Side-chain replacements in a minibinder against bacterial thioredoxin

The site on bacterial thioredoxin, a small redox protein, posed a problem of mixed chemistry. Nonpolar side chains from helices and strands lay beside charged residues and exposed backbone, so a binder had to cover a greasy surface while accommodating polar groups that would otherwise pair with water.

Target sequence: MAQPFAVTTETFENEVLKSDVPVLVDFWASWCAPCRQVAPVMDEIAAEYDGAVKVAKVDVDAESALAGHFGISSIPTIALFEPGEQPKAVVGALPKEMVESAFELDRFSKK

Starting sequence of the 85-residue binder: MFERLAREVERLLRALEDPDLLRTFQRAAARAREGKRAVAAAGNPPPQAVFNVQFFIKIMRAFIFLLKIKLRNVRRRRRRGRPPQ

Backbone model:
């Protein structure tokens, strides 16, 4: 069963930017209470879209230089990186159905 | 600022000799330029469209940061006499 995986400054290019499939990235921190509400949503998406969409997590405190360059001013921030497409992002703790709608994840078969 | 950052990403990807990632980036940048033009032409652009253009600029800054680290590593290896591509 696929699970969200941690991405670091060293692995971000290979795991996200060079990915052959879309990657949904959760920018979070341990001090962020709404981020804890997002975690189970990300777990569900990772399992349901296994093989079609990957789910990554970036700890903005552990990866502060990378997060700084992204200009992450509010967390949680959820971003979708599709190969060859303009990345999209939403801010805030959203229920699973709203994350799926915001990124049109039904485009990627979960069957 | 958009174009300055895009040219820097392309310069770094050419120096790293990564044509596949360069093409992928160029497609993403073309999509972002379309979004930027649509925002500029709209009398009342959707807030999400404005946010996405601004987010792409931030992504390019992050990407430049990562690519500079990678290029430094490649150049250290070249000092040992290993031929570049």
């Amino acid at each position: 069963m696929a699970q969200p995986f941690a991405v670091t400054t060293e692995t971000f290019e290979n795991e996200v930017l060079k990915s052959d499939v879309p990657v949904l990235v959760d920018f979070w921190a341990s001090w962020c209470a709404p981020c804890r509400q997002v975690a189970p949503v990300m777990d569900e998406i990772a399992a349901e879209y296994d093989g079609a969409v990957k789910v990554a997590k970036v700890d903005v405190d552990a990866e502060s230089a990378l997060a700084g360059h992204f200009g992450i001013s509010s967390i949680p921030t959820i971003a979708l990186f599709e190969p060859g497409e303009q990345p999209k992002a939403v801010v805030g703790a959203l229920p699973k159905e709203m994350v799926e709608s915001a990124f049109e994840l039904d485009r990627f078969s979960k069957k | 600022m958009f174009e300055r950052l895009a040219r820097e990403v392309e310069r770094l990807l050419r120096a790293l000799e990564d044509p596949d990632l360069l093409r992928t980036f160029q497609r993403a940048a073309a999509r972002a330029r379309e979004g930027k033009r649509a925002v500029a032409a709209a009398g009342n652009p959707p807030p999400q469209a404005v946010f996405n253009v601004q987010f792409f600029i931030k992504i390019m800054r992050a990407f430049i940061f990562l690519l500079k680290i990678k290029l430094r590593n490649v150049r250290r290896r070249r000092r040992r006499g290993r031929p570049p591509q």

All structures and outcomes described here were model predictions, and experiments might show otherwise. Each step made one or more replacements in the parent sequence, meaning the best binder up to that point, and was judged against it.

In step 1, p.Phe55Ser with p.Phe65Thr was predicted to bind far worse. In the binder's third helix, Phe55 had rested on target Ala79, Pro87, Lys88 and Ala89, and Phe65 on target Thr9, Ala65 and His69. The variant could not be placed reliably. Loss of nonpolar surface was the likely cause, although neither replacement could be blamed individually.

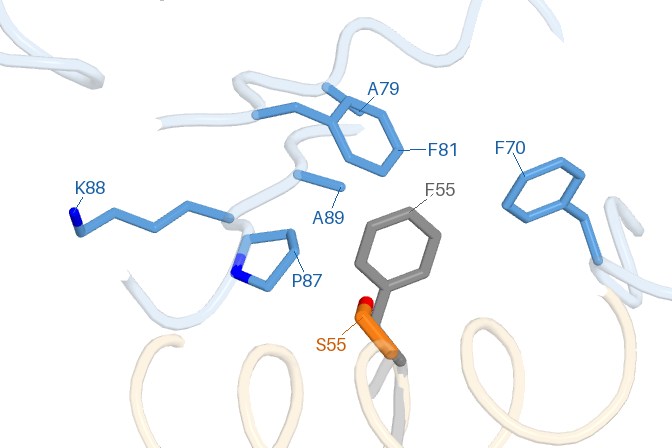
The p.Phe55Ser replacement, overlaid on the parent pose, with the old side chain gray, the new one orange and target residues, including Ala79 and Pro87, blue. These views use one predicted model apiece and draw its polar contacts as dashes; the discussion ignores those that don't recur across predictions.

Step 2, p.Lys70Asp, was predicted to be neutral. Binder Lys70 had formed a salt bridge with target Glu13 while lying near the like charge of target Lys18. Aspartate lost the bridge and put negative charge near Glu13, suggesting that this pairing had contributed little overall.

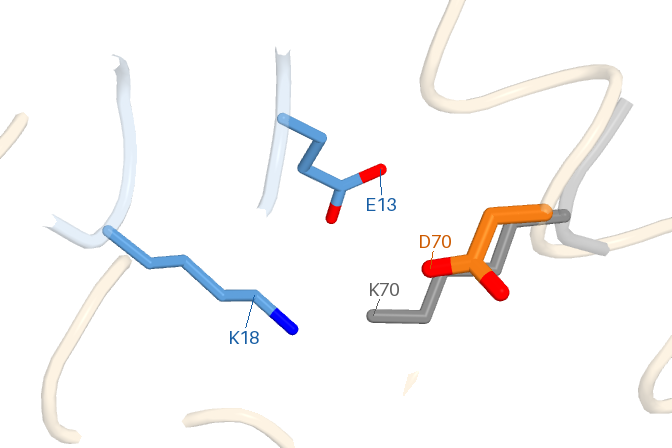
The p.Lys70Asp replacement beside target Glu13 and Lys18.

At step 3, p.Ala28Tyr was computed to be strongly unfavorable. Ala28, in the binder's second helix, had nestled against target loop residues Gly84 and Glu85, with a backbone-to-backbone hydrogen bond to Gly84. No dependable binding mode emerged for tyrosine, whose ring was probably too bulky for so close an approach.

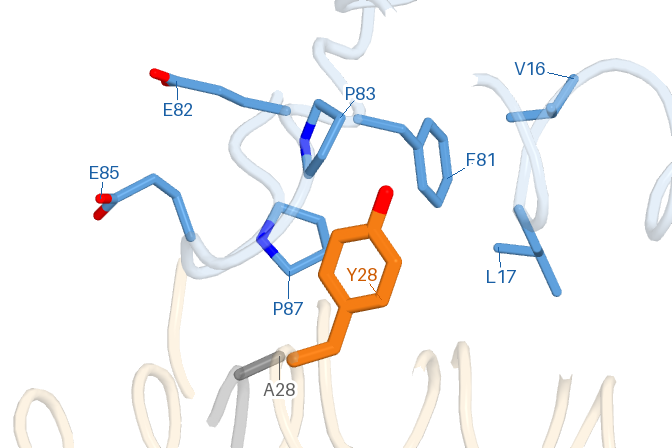
The p.Ala28Tyr replacement among target Leu17, Phe81, Pro83 and Glu85.

Step 4 introduced p.Lys58Asn, which was expected to enhance affinity. Lysine had leaned on target Phe70; asparagine kept that contact and hydrogen-bonded to the Phe70 backbone, while binder Phe65 gained contact with target Leu66. The short amide plausibly suited the exposed backbone better, and it entered the parent sequence.

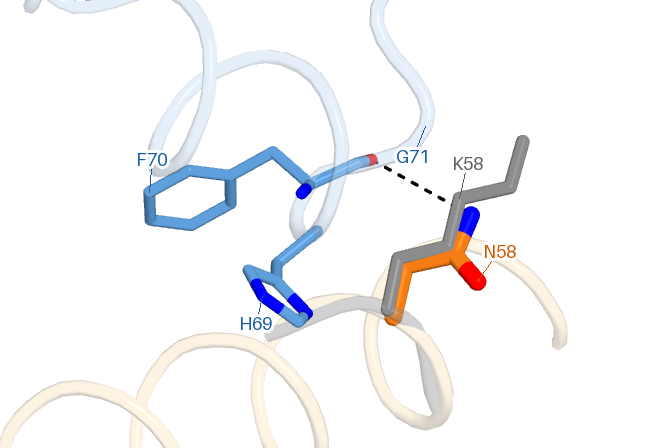
The p.Lys58Asn replacement with target His69, Phe70 and Gly71.

In step 5, p.Ala28Ser left predicted binding about the same. Serine still touched target Gly84 but traded the backbone hydrogen bond there for one to the target Glu85 backbone, apparently an even exchange. Alanine was retained.

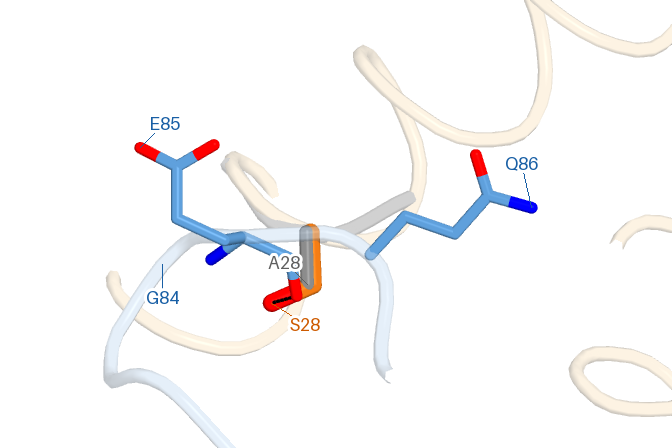
The p.Ala28Ser replacement against target Gly84, Glu85 and Gln86.

Step 6 combined p.Gly35Ala with p.Phe63Val, and the variant was predicted to bind far better. Alanine grazed target Gln86, whereas glycine had lacked a steady partner, and valine kept phenylalanine's contact with target Leu17. Binder Leu21 and Phe55 newly reached target Leu17 and Phe70, respectively, and binder Asn52 hydrogen-bonded to the target Ala89 backbone. Alanine may have steadied its helix, or the smaller valine allowed closer seating; their shares were unresolved. Both were carried forward.

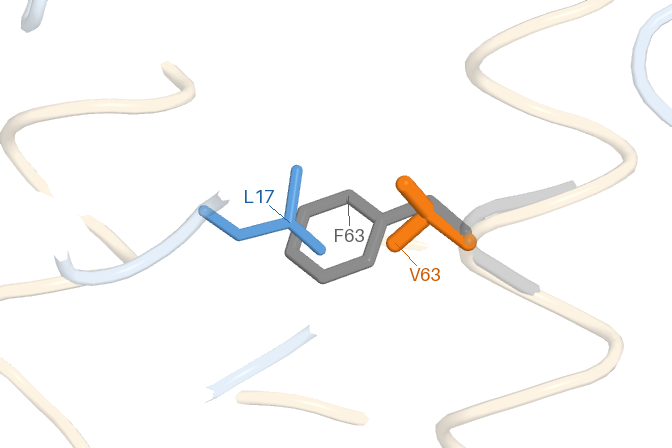
The p.Phe63Val replacement next to target Leu17.

Step 7 applied p.Ala28Ser to the new parent sequence and was computed to be neutral. Serine now preserved the backbone hydrogen bond to target Gly84 and added one to the Glu85 backbone. The extra bond may only have repaid the cost of removing water from the hydroxyl.

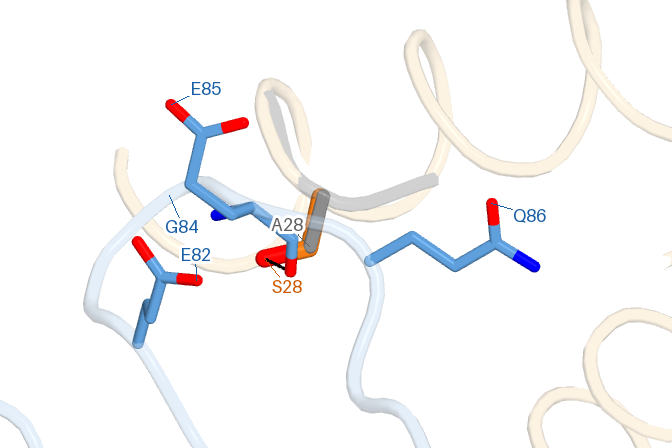
The p.Ala28Ser replacement with target Glu82, Gly84, Glu85 and Gln86.

With p.Phe51Ala, step 8 was expected to leave affinity essentially unchanged. The ring's contact with target Ala89 disappeared, as did the hydrogen bond from binder Asn52 to that residue's backbone, so both interactions seemed dispensable.

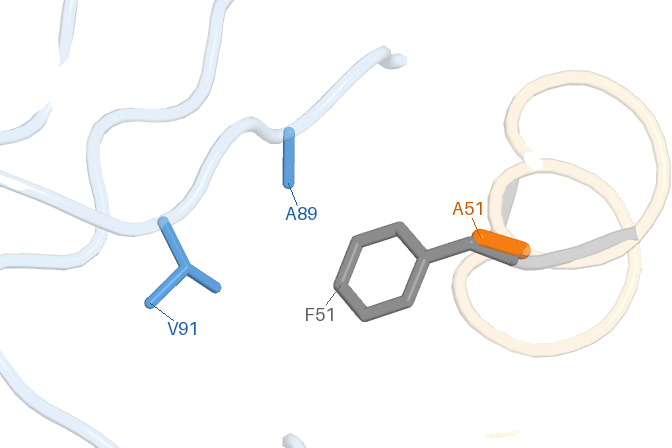
The p.Phe51Ala replacement near target Ala89 and Val91.

In step 9, p.Ile59Tyr was predicted to be beneficial. Isoleucine had sat against target Phe70, Phe81 and Pro87. Tyrosine kept these partners and extended to target Leu17, while binder Phe55 gained contact with target Phe81. The ring may have covered this nonpolar patch more fully, and it joined the parent sequence.

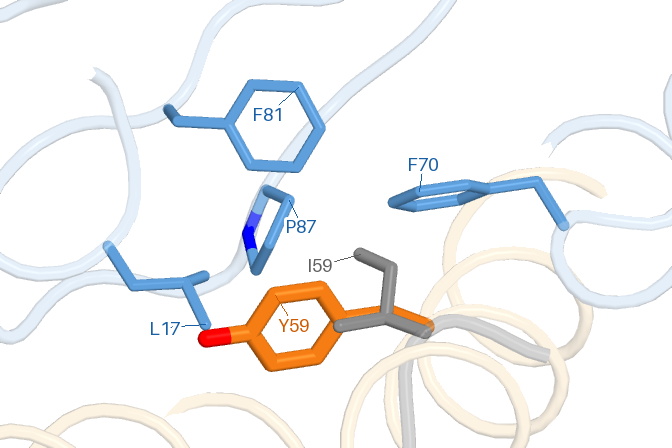
The p.Ile59Tyr replacement amid target Leu17, Phe70, Phe81 and Pro87.

Step 10 paired p.Ala28Asp with p.Phe65Ile and was expected to reduce affinity sharply. Aspartate hydrogen-bonded to the backbone of target Gly84 and Glu85, but the backbone-to-backbone bond was gone. Isoleucine retained target His69 while losing Thr9, Ala65 and Leu66. A carboxylate beside an acidic loop, reduced helix coverage, or both could have been responsible.

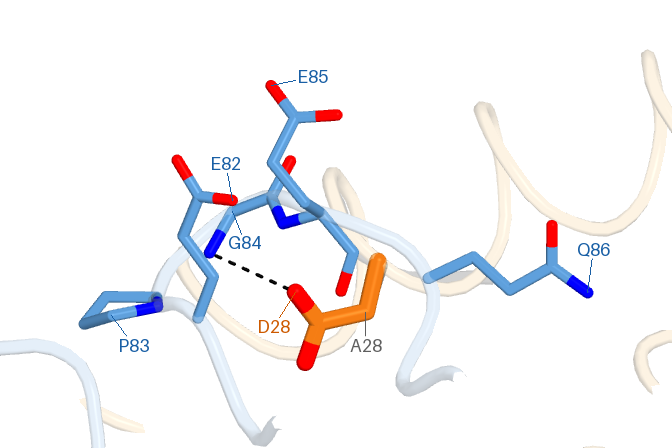
The p.Ala28Asp replacement along target residues Glu82 to Gln86.

For step 11, p.Thr24Gln with p.Asn52Thr, the prediction was neutral. Glutamine maintained contact with target Pro83. Binder Thr52 kept a backbone hydrogen bond to target Gln86 but gave up asparagine's interactions with target Lys88 and Ala89, suggesting some latitude at both positions.

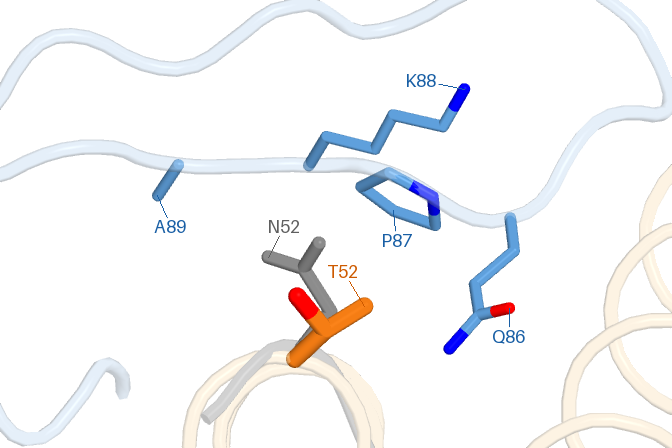
The p.Asn52Thr replacement beside target residues Gln86 to Ala89.

Step 12, p.Gln48Leu, made little difference to computed binding. Glutamine's hydrogen bond to the target Ala89 backbone gave way to glancing contact with Ala89 and Val90, implying that the bond was not essential.

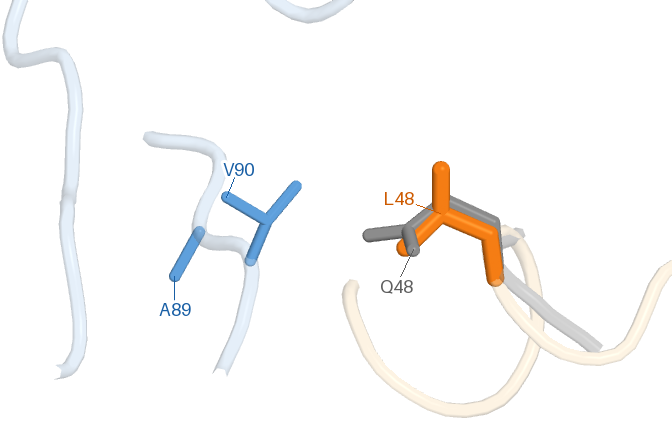
The p.Gln48Leu replacement near target Ala89 and Val90.

Together, p.Ala28Ser and p.Phe65Pro in step 13 were predicted to be highly deleterious. Serine remained hydrogen-bonded to the target loop, but proline kept only target His69 among phenylalanine's partners, and binder Leu66 parted from target Leu66. Because serine alone had been tolerated in earlier parents, the likelier cause was proline, which removed the ring and could distort the helix.

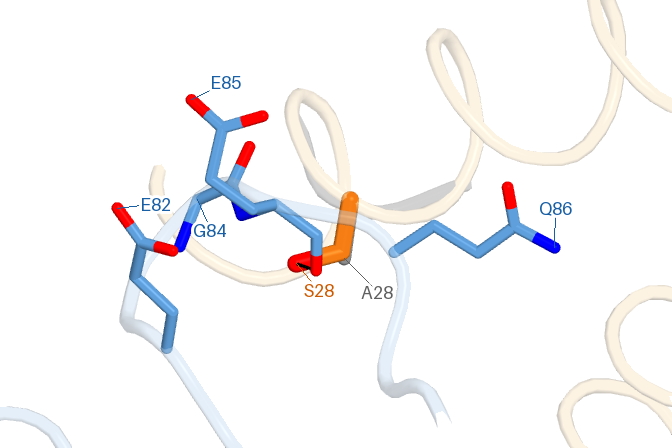
The p.Ala28Ser replacement facing target Gly84, Glu85 and Gln86.

The step 14 variant, p.Phe51Tyr, was predicted to bind about as well as the parent sequence. Either ring lay on target Ala89 and Val91, and the added hydroxyl found no evident partner.

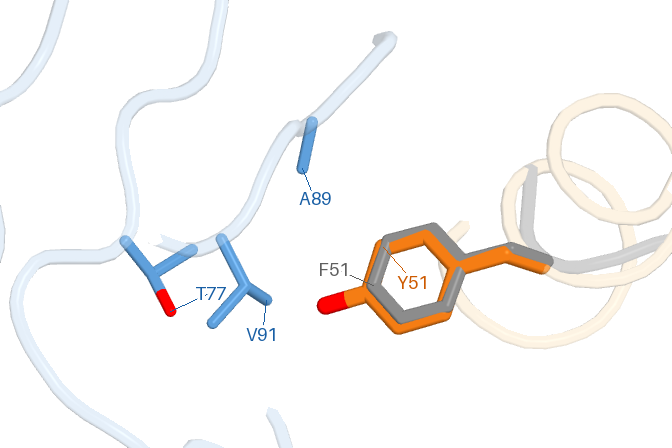
The p.Phe51Tyr replacement with target Thr77, Ala89 and Val91.

In step 15, p.Asp18Leu was computed to be neutral. Asp18, in a binder loop, had formed a salt bridge with target Lys18 while close to the like charge of target Glu13. Leucine merely brushed both, so lost attraction and relieved repulsion may have cancelled.

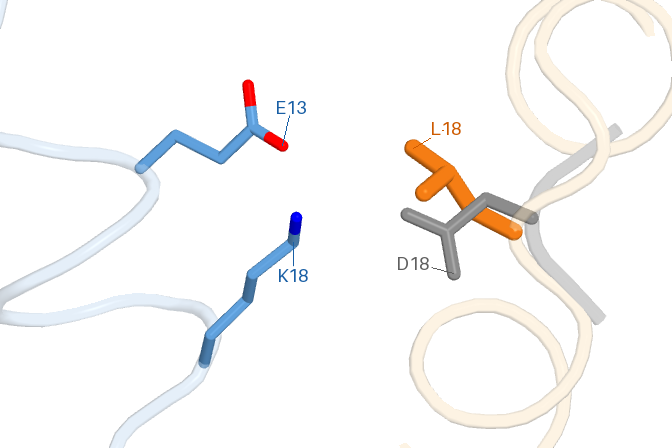
The p.Asp18Leu replacement near target Glu13 and Lys18.

Step 16 brought p.Thr24Met and p.Gln48Pro, a pair predicted to bind much worse. Methionine preserved contact with target Pro83, whereas proline lost the hydrogen bond to target Ala89. Binder Phe51 shifted from target Ala89 and Val91 to Gln86, and binder Ala28 loosened against target Gly84. Since leucine had been tolerated at position 48, proline may have disturbed the third helix, though methionine could not be excluded.

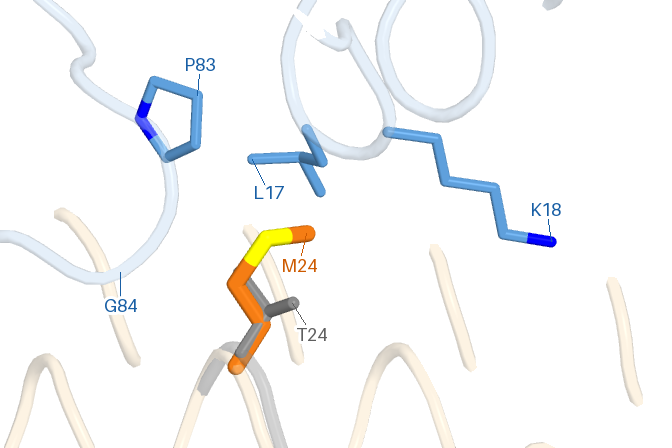
The p.Thr24Met replacement with target Leu17, Lys18, Pro83 and Gly84.

At step 17, p.Phe51Ile with p.Asn52Leu was expected to have little effect on affinity. Isoleucine lost the ring's contacts with target Ala89 and Val91. Leucine dropped the bond to Ala89 but still touched target Lys88 and hydrogen-bonded to target Gln86 through its backbone, which may explain the tolerance.

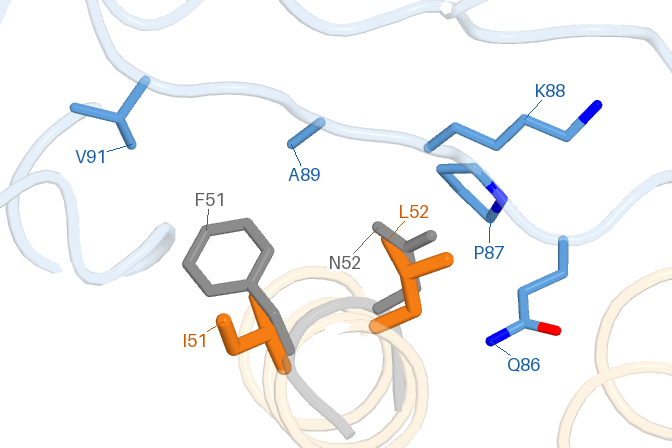
The p.Asn52Leu and p.Phe51Ile replacements with target Gln86, Lys88, Ala89 and Val91.

Step 18, p.Tyr59Val, was predicted to be neutral. Valine held target Phe70, Phe81 and Pro87 but not Leu17, and binder Asn58 lost its hydrogen bond to Phe70. The contacts did not explain why valine matched tyrosine when isoleucine had not, so reach alone could not account for step 9. Tyrosine stayed.

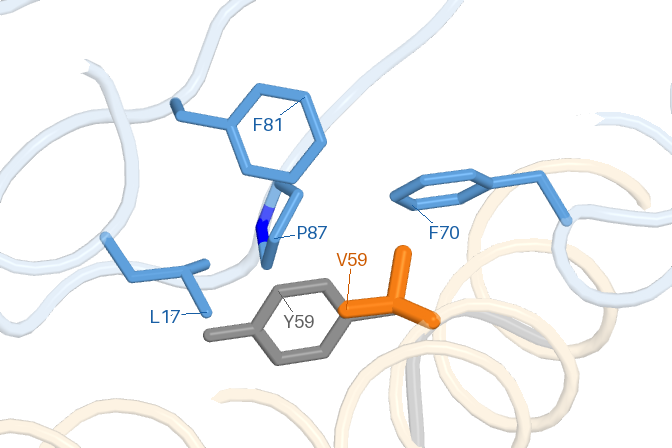
The p.Tyr59Val replacement amid target Leu17, Phe70, Phe81 and Pro87.

In step 19, p.Ala28Arg with p.Tyr59Leu was computed to be unfavorable. Arginine hydrogen-bonded to the backbone of target Leu17, Glu82 and Glu85 but lost the bond to Gly84. Leucine kept tyrosine's partners except Leu17, and binder Thr24, Phe55 and Val63 lost target Pro83, Lys88 and Leu17, respectively. The long arginine may have pried the surfaces apart, but its effect was not isolated.

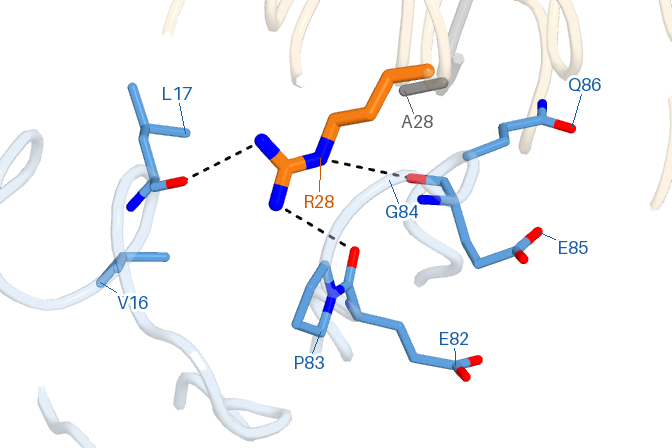
The p.Ala28Arg replacement with target Leu17, Glu82, Gly84 and Glu85.

The best design overall was that of step 9, carrying p.Gly35Ala, p.Lys58Asn, p.Ile59Tyr and p.Phe63Val. It was predicted to bind far better than the start, with a confidently modelled interface.

Final binder sequence: MFERLAREVERLLRALEDPDLLRTFQRAAARAREAKRAVAAAGNPPPQAVFNVQFFINYMRAVIFLLKIKLRNVRRRRRRGRPPQ

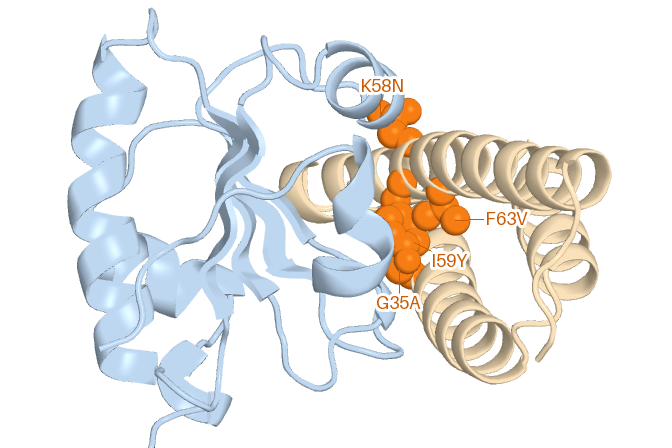
The final complex, with the target pale blue, the binder pale orange and side chains differing from the start as orange spheres.

Overall, the predictions favored a largely nonpolar third helix covering target Leu17, Phe70, Phe81 and Pro87 and their surroundings. Binder Phe55 and Phe65 appeared to be aromatic anchors, although each was replaced only alongside another change. Binder position 58 favored asparagine, able to hydrogen-bond to target backbone, and position 59 favored tyrosine over isoleucine, with valine about equal to tyrosine. Ala35 and Val63 were favored as a pair, and position 28 called for a small residue, alanine or serine, against the target loop.

Binder positions 18, 51, 52 and 70 accepted the alternatives tried, as position 48 accepted leucine, and individual salt bridges at target Glu13 and Lys18 seemed to matter little. The predictions argued against bulk at binder position 28 and, on the evidence of paired replacements, against charge there, smaller side chains at 55 and 65, and proline in the third helix.